Interviewer: The target is a putative ubiquitin-like modifier, SUMO, from Eurotiales.

Target sequence: MADTSGDGAVAPVEHLNIKVTDNHNEVFFKIKRTTQLKKLMDAFCERQGKQASTVRFLFDGTRVRPEDSPDTLDMQDGDTLEVHQEQIGG

Starting minibinder sequence: SIMEEIVEIAPDPRLRRKLERLARKYGIVVVGPIPAGPDIFLIVATRDDRARRAFLAELREVLEEYDRQ

Predicted structure:
């Protein structure tokens, strides 16, 4: 009876759980809504041994820019960022 | 296998020490810090999913208390 509430956790710090995946690995981040996603993307690349210039990050099909944050993209708890190989040349 | 989570916290030494003590309580390994702008990232790693869940629940309380000051 008492467990019918949604999982809308109220966190005073407004940390979000974000999954980042590149089709082989998943890394979970717990970051503030205001954190520049450049920091998340840099940390992911460092942990995975990738150069940031070789990949792009997508949220809901749209390229994540370094200045974006969970707030600017209107992300919700549990959202996913997809990591794809950057295409070079034209 | 090892479960990792990357957690952003303020760069306050007292908060970091609380997190590290809490991790020790649950046998969780803490790696870091990784610079994250005005904050830092800490990587928390364990093979024990029950310990991970308990740690994260208490960590939430620690962060809430920290923000109330």
């Amino acid at each position: 009876m008492a467990d019918t509430s949604g999982d809308g956790a109220v966190a005073p710090v407004e940390h979000l759980n974000i999954k980042v995946t590149d089709n082989h690995n998943e890394v979970f981040f717990k970051i503030k809504r205001t954190t520049q996603l450049k920091k998340l993307m840099d940390a992911f690349c460092e942990r995975q041994g990738k150069q940031a210039s070789t990949v792009r990050f997508l949220f809901d099909g749209t390229r994540v820019r370094p200045e974006d944050s969970p707030d600017t993209l209107d992300m919700q708890d549990g959202d996913t960022l997809e990591v794809h190989q950057e295409q070079i040349g034209g | 296998s090892i479960m990792e989570e990357i957690v952003e916290i303020a760069p306050d030494p007292r908060l970091r020490r609380k997190l590290e003590r809490l991790a020790r309580k649950y046998g969780i390994v803490v790696v870091g810090p990784i610079p994250a702008g005005p904050d830092i990232f800490l990587i928390v790693a364990t093979r024990d999913d029950r310990a991970r869940r308990a740690f994260l629940a208490e960590l939430r309380e620690v962060l809430e208390e920290y923000d109330r000051q």

Designer: All structures and binding outcomes here are computed predictions, and none has been checked by experiment.

Interviewer: What happens with binder Glu8 to Asp?

Designer: Glu8, on the binder's first strand, pairs backbones with target Lys30, hydrogen bonds to His15, Lys32 and Thr35, and rests against Ile31. The variant is a poorer predicted binder than the start, which remains the incumbent. It finds no reliable placement, perhaps because Asp keeps the charge but is too short for the same side-chain hydrogen bonds.

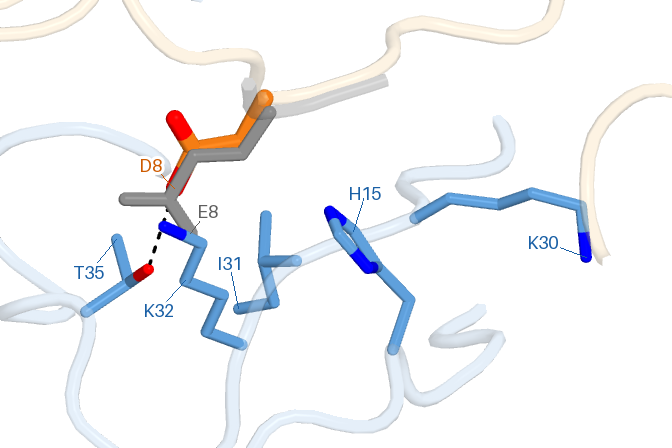
Binder Glu8 to Asp, with the old side chain gray, the new one orange, and target His15, Lys30, Ile31, Lys32 and Thr35 blue. These views use one predicted model apiece and draw its polar contacts as dashes; the text goes by what most predictions agree on, which may be fewer bonds.

Interviewer: And binder Ile34 to Met?

Designer: Ile34, on the second strand, has no consistent contact with the target. The modelled interaction gets much stronger, and this variant becomes the incumbent. Met34 lies against Ala43, Glu46 and Arg47 on the target helix, so its longer, flexible chain probably reaches a surface that Ile cannot. Binder Met3 and Glu4 also engage target Phe28, and binder Glu8 gains a salt bridge to target Lys39, while binder Asp39 loses one to target Lys32.

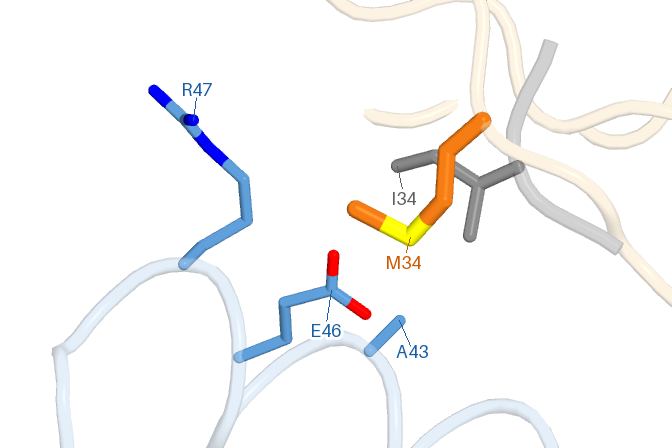
Binder Ile34 to Met, beside target Ala43, Glu46 and Arg47.

Interviewer: With Met34 in place, what does binder Glu5 to Ile do?

Designer: Glu5, on the first strand, leans on target Phe28. The variant scores below the incumbent. Ile still meets that ring, but binder Phe41 loses target Lys39 and Ala43, and binder Ala36 loses its backbone hydrogen bond to Lys39. Other contacts form along the target helix, apparently without making up the loss.

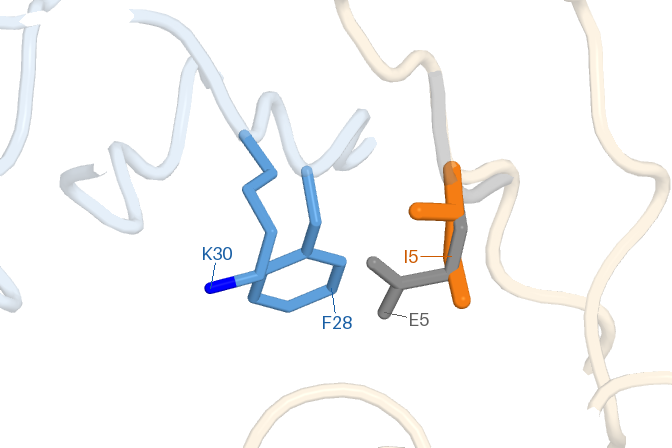
Binder Glu5 to Ile, near target Phe28 and Lys30.

Interviewer: How about binder Asp67 to Met?

Designer: Asp67, on the second helix, sits near target Glu14, another negative charge. The substitution is strongly disfavored by the calculation, and no dependable binding arrangement emerges. Removing a repulsion might be expected to help, so the contacts don't explain this.

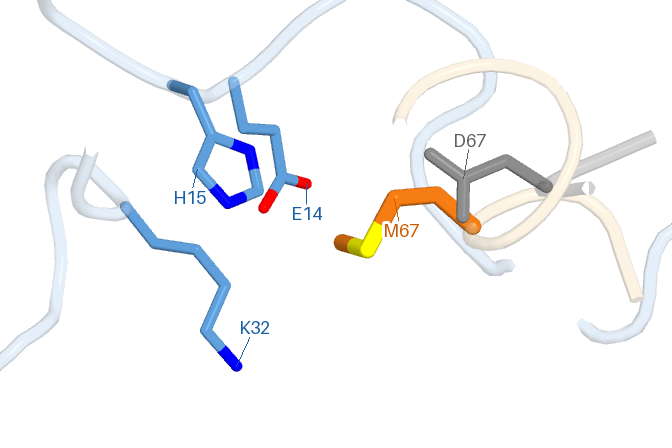
Binder Asp67 to Met, with target Glu14, His15 and Lys32.

Interviewer: What about binder Glu8 to Ile?

Designer: In the incumbent, Glu8 has its hydrogen bonds to target His15, Lys30, Lys32 and Thr35, plus the salt bridge to Lys39. This variant is predicted to bind far worse. Ile8 touches only Lys30, and the binder shifts so that its Glu5 replaces Glu4 at target Phe28 and Arg47. Without its polar anchor, the strand seems to slip out of register.

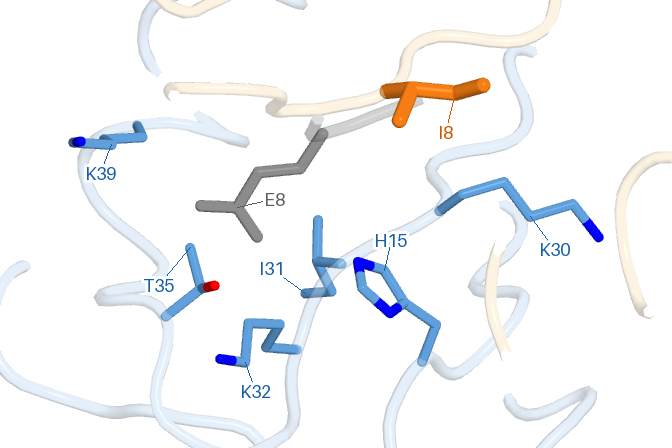
Binder Glu8 to Ile, among target His15, Lys30, Ile31, Lys32, Thr35 and Lys39.

Interviewer: And binder Glu8 to Val?

Designer: It replaces the same polar network, and it too is a much poorer predicted binder than the incumbent. Val8 meets only target Lys30, and the strand shifts again, with binder Glu5 and Val7 pairing to target Phe28. Val generally suits strands, but this position appears to need both the reach and the carboxylate of Glu.

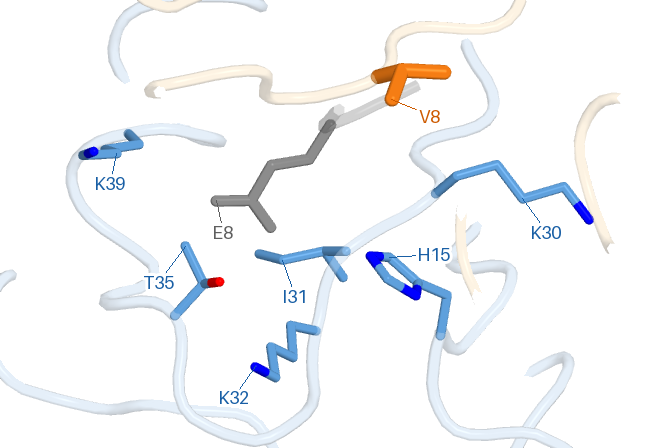
Binder Glu8 to Val, among target His15, Lys30, Ile31, Lys32, Thr35 and Lys39.

Interviewer: What comes of binder Phe41 to Trp?

Designer: Phe41, on the third strand, nestles between target Ile31 on a strand and Lys39 and Ala43 on the helix. The modelled interaction gets much weaker. Trp makes no lasting target contact, and binder Glu8 and Ala36 lose their bonds to Lys39. The larger ring probably doesn't fit that space.

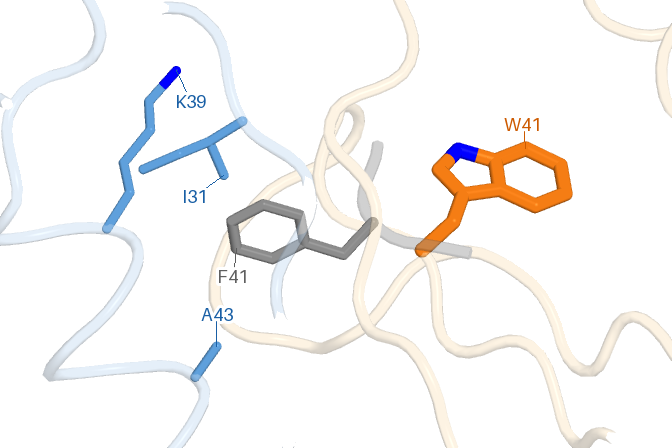
Binder Phe41 to Trp, with target Ile31, Lys39 and Ala43.

Interviewer: How does binder Asp67 to Pro fare?

Designer: This again removes the acid near target Glu14, and the variant scores far below the incumbent. Pro has no regular partner on the target, and binder Ala36 loses its hydrogen bond to target Lys39. Pro can disturb a helix, but Met is also disfavored here, so Asp itself may contribute something the contacts don't show.

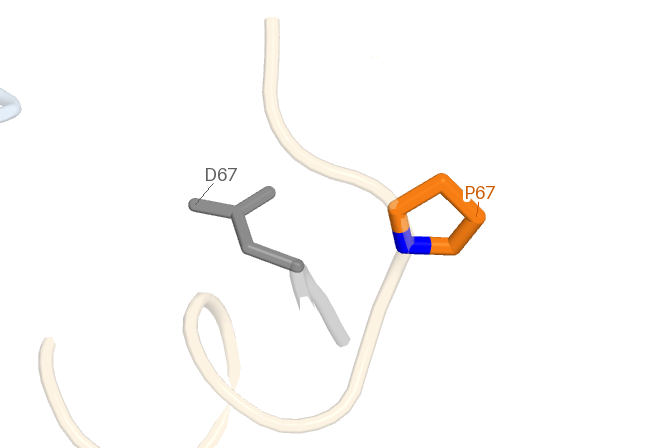
Binder Asp67 to Pro, with the old binder laid onto the new pose and no target residue close enough to draw.

Interviewer: And binder Arg52 to Val?

Designer: Arg52, on the second helix, only grazes target Phe28. The calculation strongly disfavors the substitution. Val doesn't engage the target, and contacts along the target helix rearrange: some form, but binder Met34 loses target Arg47, and binder Ala36 and Phe41 lose target Lys39. Arg may help seat the binder more than its light touch suggests.

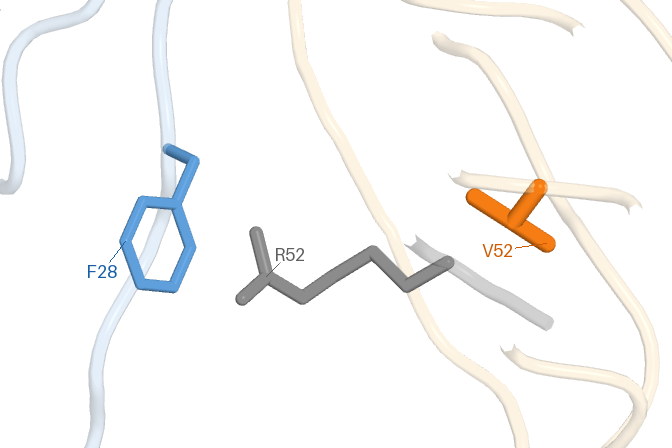
Binder Arg52 to Val, with target Phe28.

Interviewer: What does binder Asp39 to Glu do?

Designer: Binder Asp39, on the third strand, just brushes target Lys39. The variant is predicted to bind far worse. Glu keeps both the charge and that faint contact, so the contacts leave the drop unexplained.

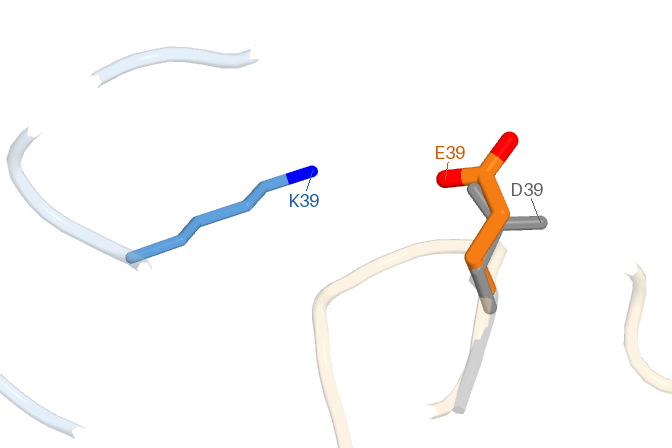
Binder Asp39 to Glu, near target Lys39.

Interviewer: What about binder Ile6 to Lys?

Designer: Ile6, on the first strand, rests on target Val27 and Phe29 while its backbone pairs with Phe28 and Lys30. The result is a much poorer predicted binder with no settled position on the target. Burying a charge against those hydrophobic side chains is probably costly enough to upset the strand pairing.

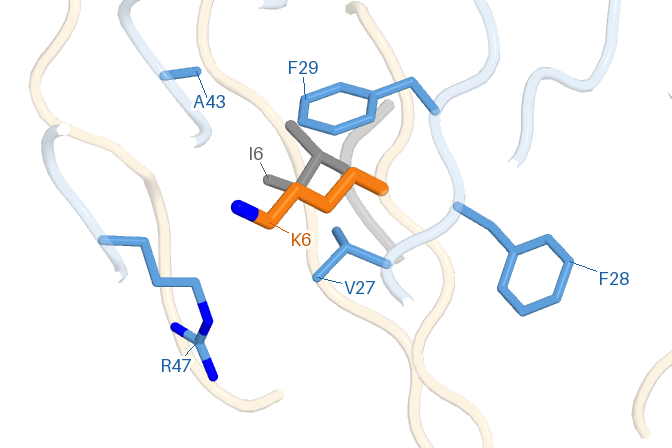
Binder Ile6 to Lys, with target Val27, Phe28, Phe29, Ala43 and Arg47.

Interviewer: And binder Arg52 to Leu?

Designer: The starting point is again Arg's glancing contact with target Phe28. This variant scores below the incumbent. Leu has no stable target contact, and the binder shifts, its Met3 and Glu4 releasing Phe28 and its Glu8 losing the salt bridge to target Lys39. As with Val, a shorter hydrophobic chain seems unable to stand in for Arg.

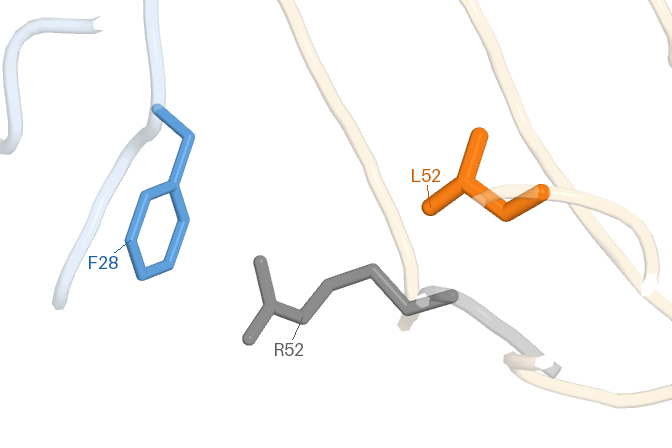
Binder Arg52 to Leu, with target Phe28.

Interviewer: How about binder Val7 to Tyr?

Designer: Val7, on the first strand, lies against target Lys30. The modelled interaction becomes far weaker. Tyr still touches Lys30, and binder Asp67 gains a salt bridge to target Lys32, but binder Glu5 loses target Phe28. The bulky ring may crowd the interface, though these modest changes hardly account for the size of the effect.

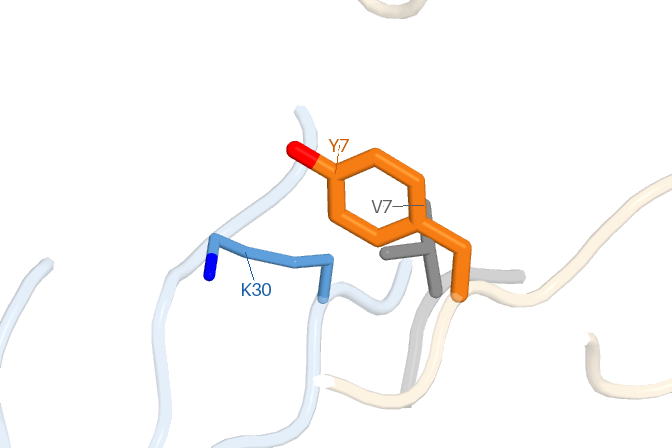
Binder Val7 to Tyr, beside target Lys30.

Interviewer: What happens with binder Leu59 to Ala?

Designer: Leu59, on the second helix, has no persistent target contact. The variant is predicted to bind better and becomes the incumbent, carrying Met34 and Ala59. Ala makes no regular contact either, but binder Arg52 now settles against target Phe28. The effect looks indirect: a smaller side chain may let the helix sit closer.

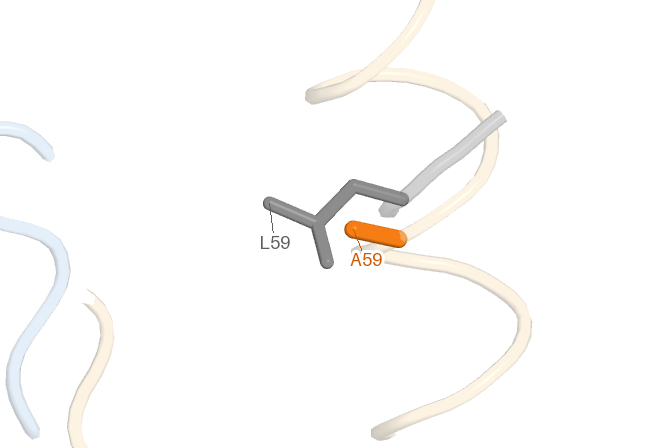
Binder Leu59 to Ala, with no target residue close enough to draw.

Interviewer: On that background, what about binder Arg52 to Glu?

Designer: Arg52 now rests on the ring of target Phe28. The variant scores far below the incumbent, and its placement is uncertain. Arg's long chain and flat, positive end suit an aromatic face, which may be why Val, Leu and Glu all fall short.

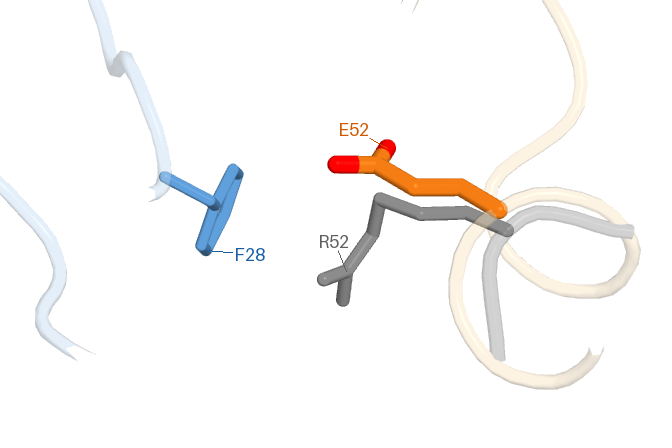
Binder Arg52 to Glu, near target Phe28, with the variant laid onto the earlier design's pose.

Interviewer: And binder Ile43 to Leu?

Designer: Ile43, on the third strand, contacts target Arg47. Predicted binding is essentially unchanged, and the incumbent keeps Ile. Leu holds the same contact, although binder Met34 loses target Glu46. Either of these similarly sized hydrophobic chains seems adequate.

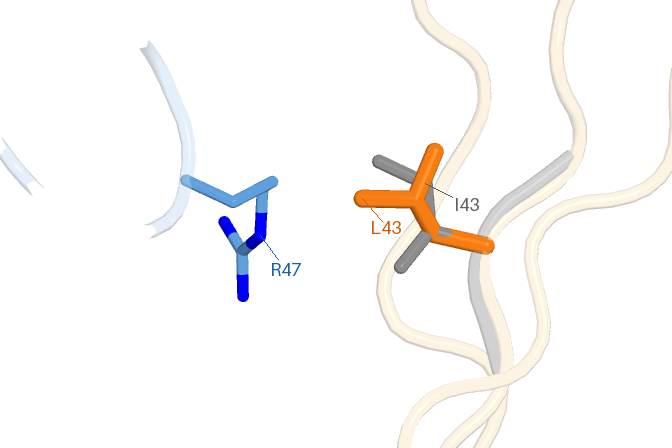
Binder Ile43 to Leu, beside target Arg47.

Interviewer: What does binder Met34 to Lys do?

Designer: Met34 spans target Ala43, Glu46 and Arg47. The substitution is disfavored by the calculation. Lys forms a salt bridge with Glu46 but gives up the other two. Broad nonpolar contact is probably worth more here than a charge pair that must compete with water.

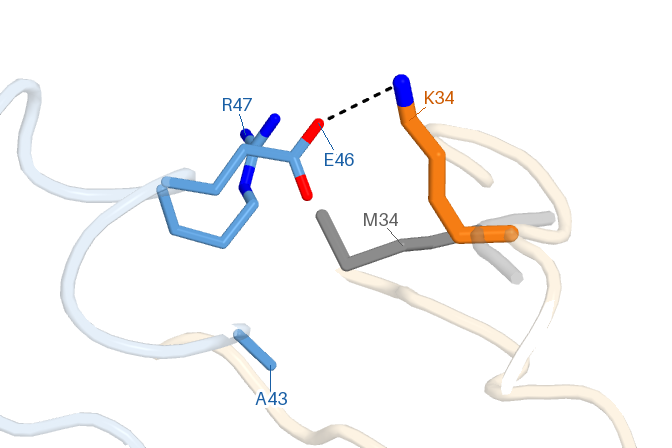
Binder Met34 to Lys, with target Ala43, Glu46 and Arg47.

Interviewer: And binder Glu5 to Ile, with both Met34 and Ala59 present?

Designer: Glu5 still leans on target Phe28. This variant is a better predicted binder and becomes the incumbent. Ile5 only skims Phe28, and binder Met34 loses target Arg47, but binder Leu56 now touches target Asn17 and Lys30 and makes a backbone hydrogen bond to Lys30. The same substitution is disfavored with Leu59, so the smaller Ala59 may give the second helix room to respond to Ile5 by settling onto the target.

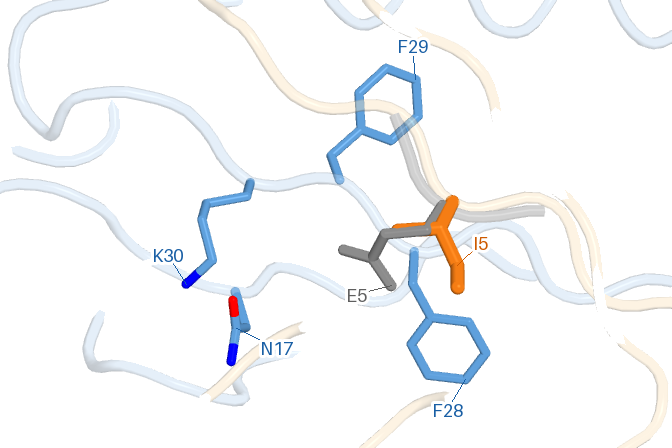
Binder Glu5 to Ile, with target Asn17, Phe28, Phe29 and Lys30.

Interviewer: Which variant is best overall?

Designer: That one, which combines Ile34 to Met, Leu59 to Ala and Glu5 to Ile. It is predicted to bind far better than the start, and its interface is modelled with confidence.

Final sequence: SIMEIIVEIAPDPRLRRKLERLARKYGIVVVGPMPAGPDIFLIVATRDDRARRAFLAEAREVLEEYDRQ

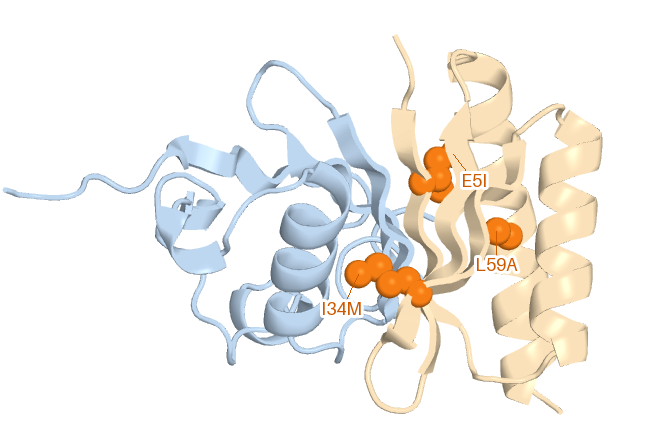
The whole final complex, with the target pale blue, the binder pale orange, and the substituted binder side chains Ile5, Met34 and Ala59 as orange spheres.

Interviewer: So what does this target want from a binder?

Designer: The predictions favor a binder strand that pairs backbones with target Phe28 and Lys30. On it, hydrophobic Ile6 covers target Val27 and Phe29, compact Val7 meets target Lys30, and Glu4 forms a salt bridge with target Arg47. Binder position 8 calls for a full-length Glu, reaching target Lys32, Thr35 and Lys39.

Against the target helix, they favor nonpolar binder side chains of fitting size: flexible Met at 34, Phe at 41, and Ile or Leu at 43. On the binder's second helix, they favor Arg52 against target Phe28 and a small Ala59, with Ile5 favored only once Ala59 is present. That combination also has binder Leu56 and Leu63 on target Lys30, and binder Arg60 in a salt bridge with target Asp77.

In the binder, the calculation argues against Lys at 6 or 34, larger rings at 7 or 41, and shorter or nonpolar side chains at 8. It also disfavors every replacement tried for Asp39, Arg52 and Asp67, so a faint or awkward-looking contact is no assurance that a residue is free to change.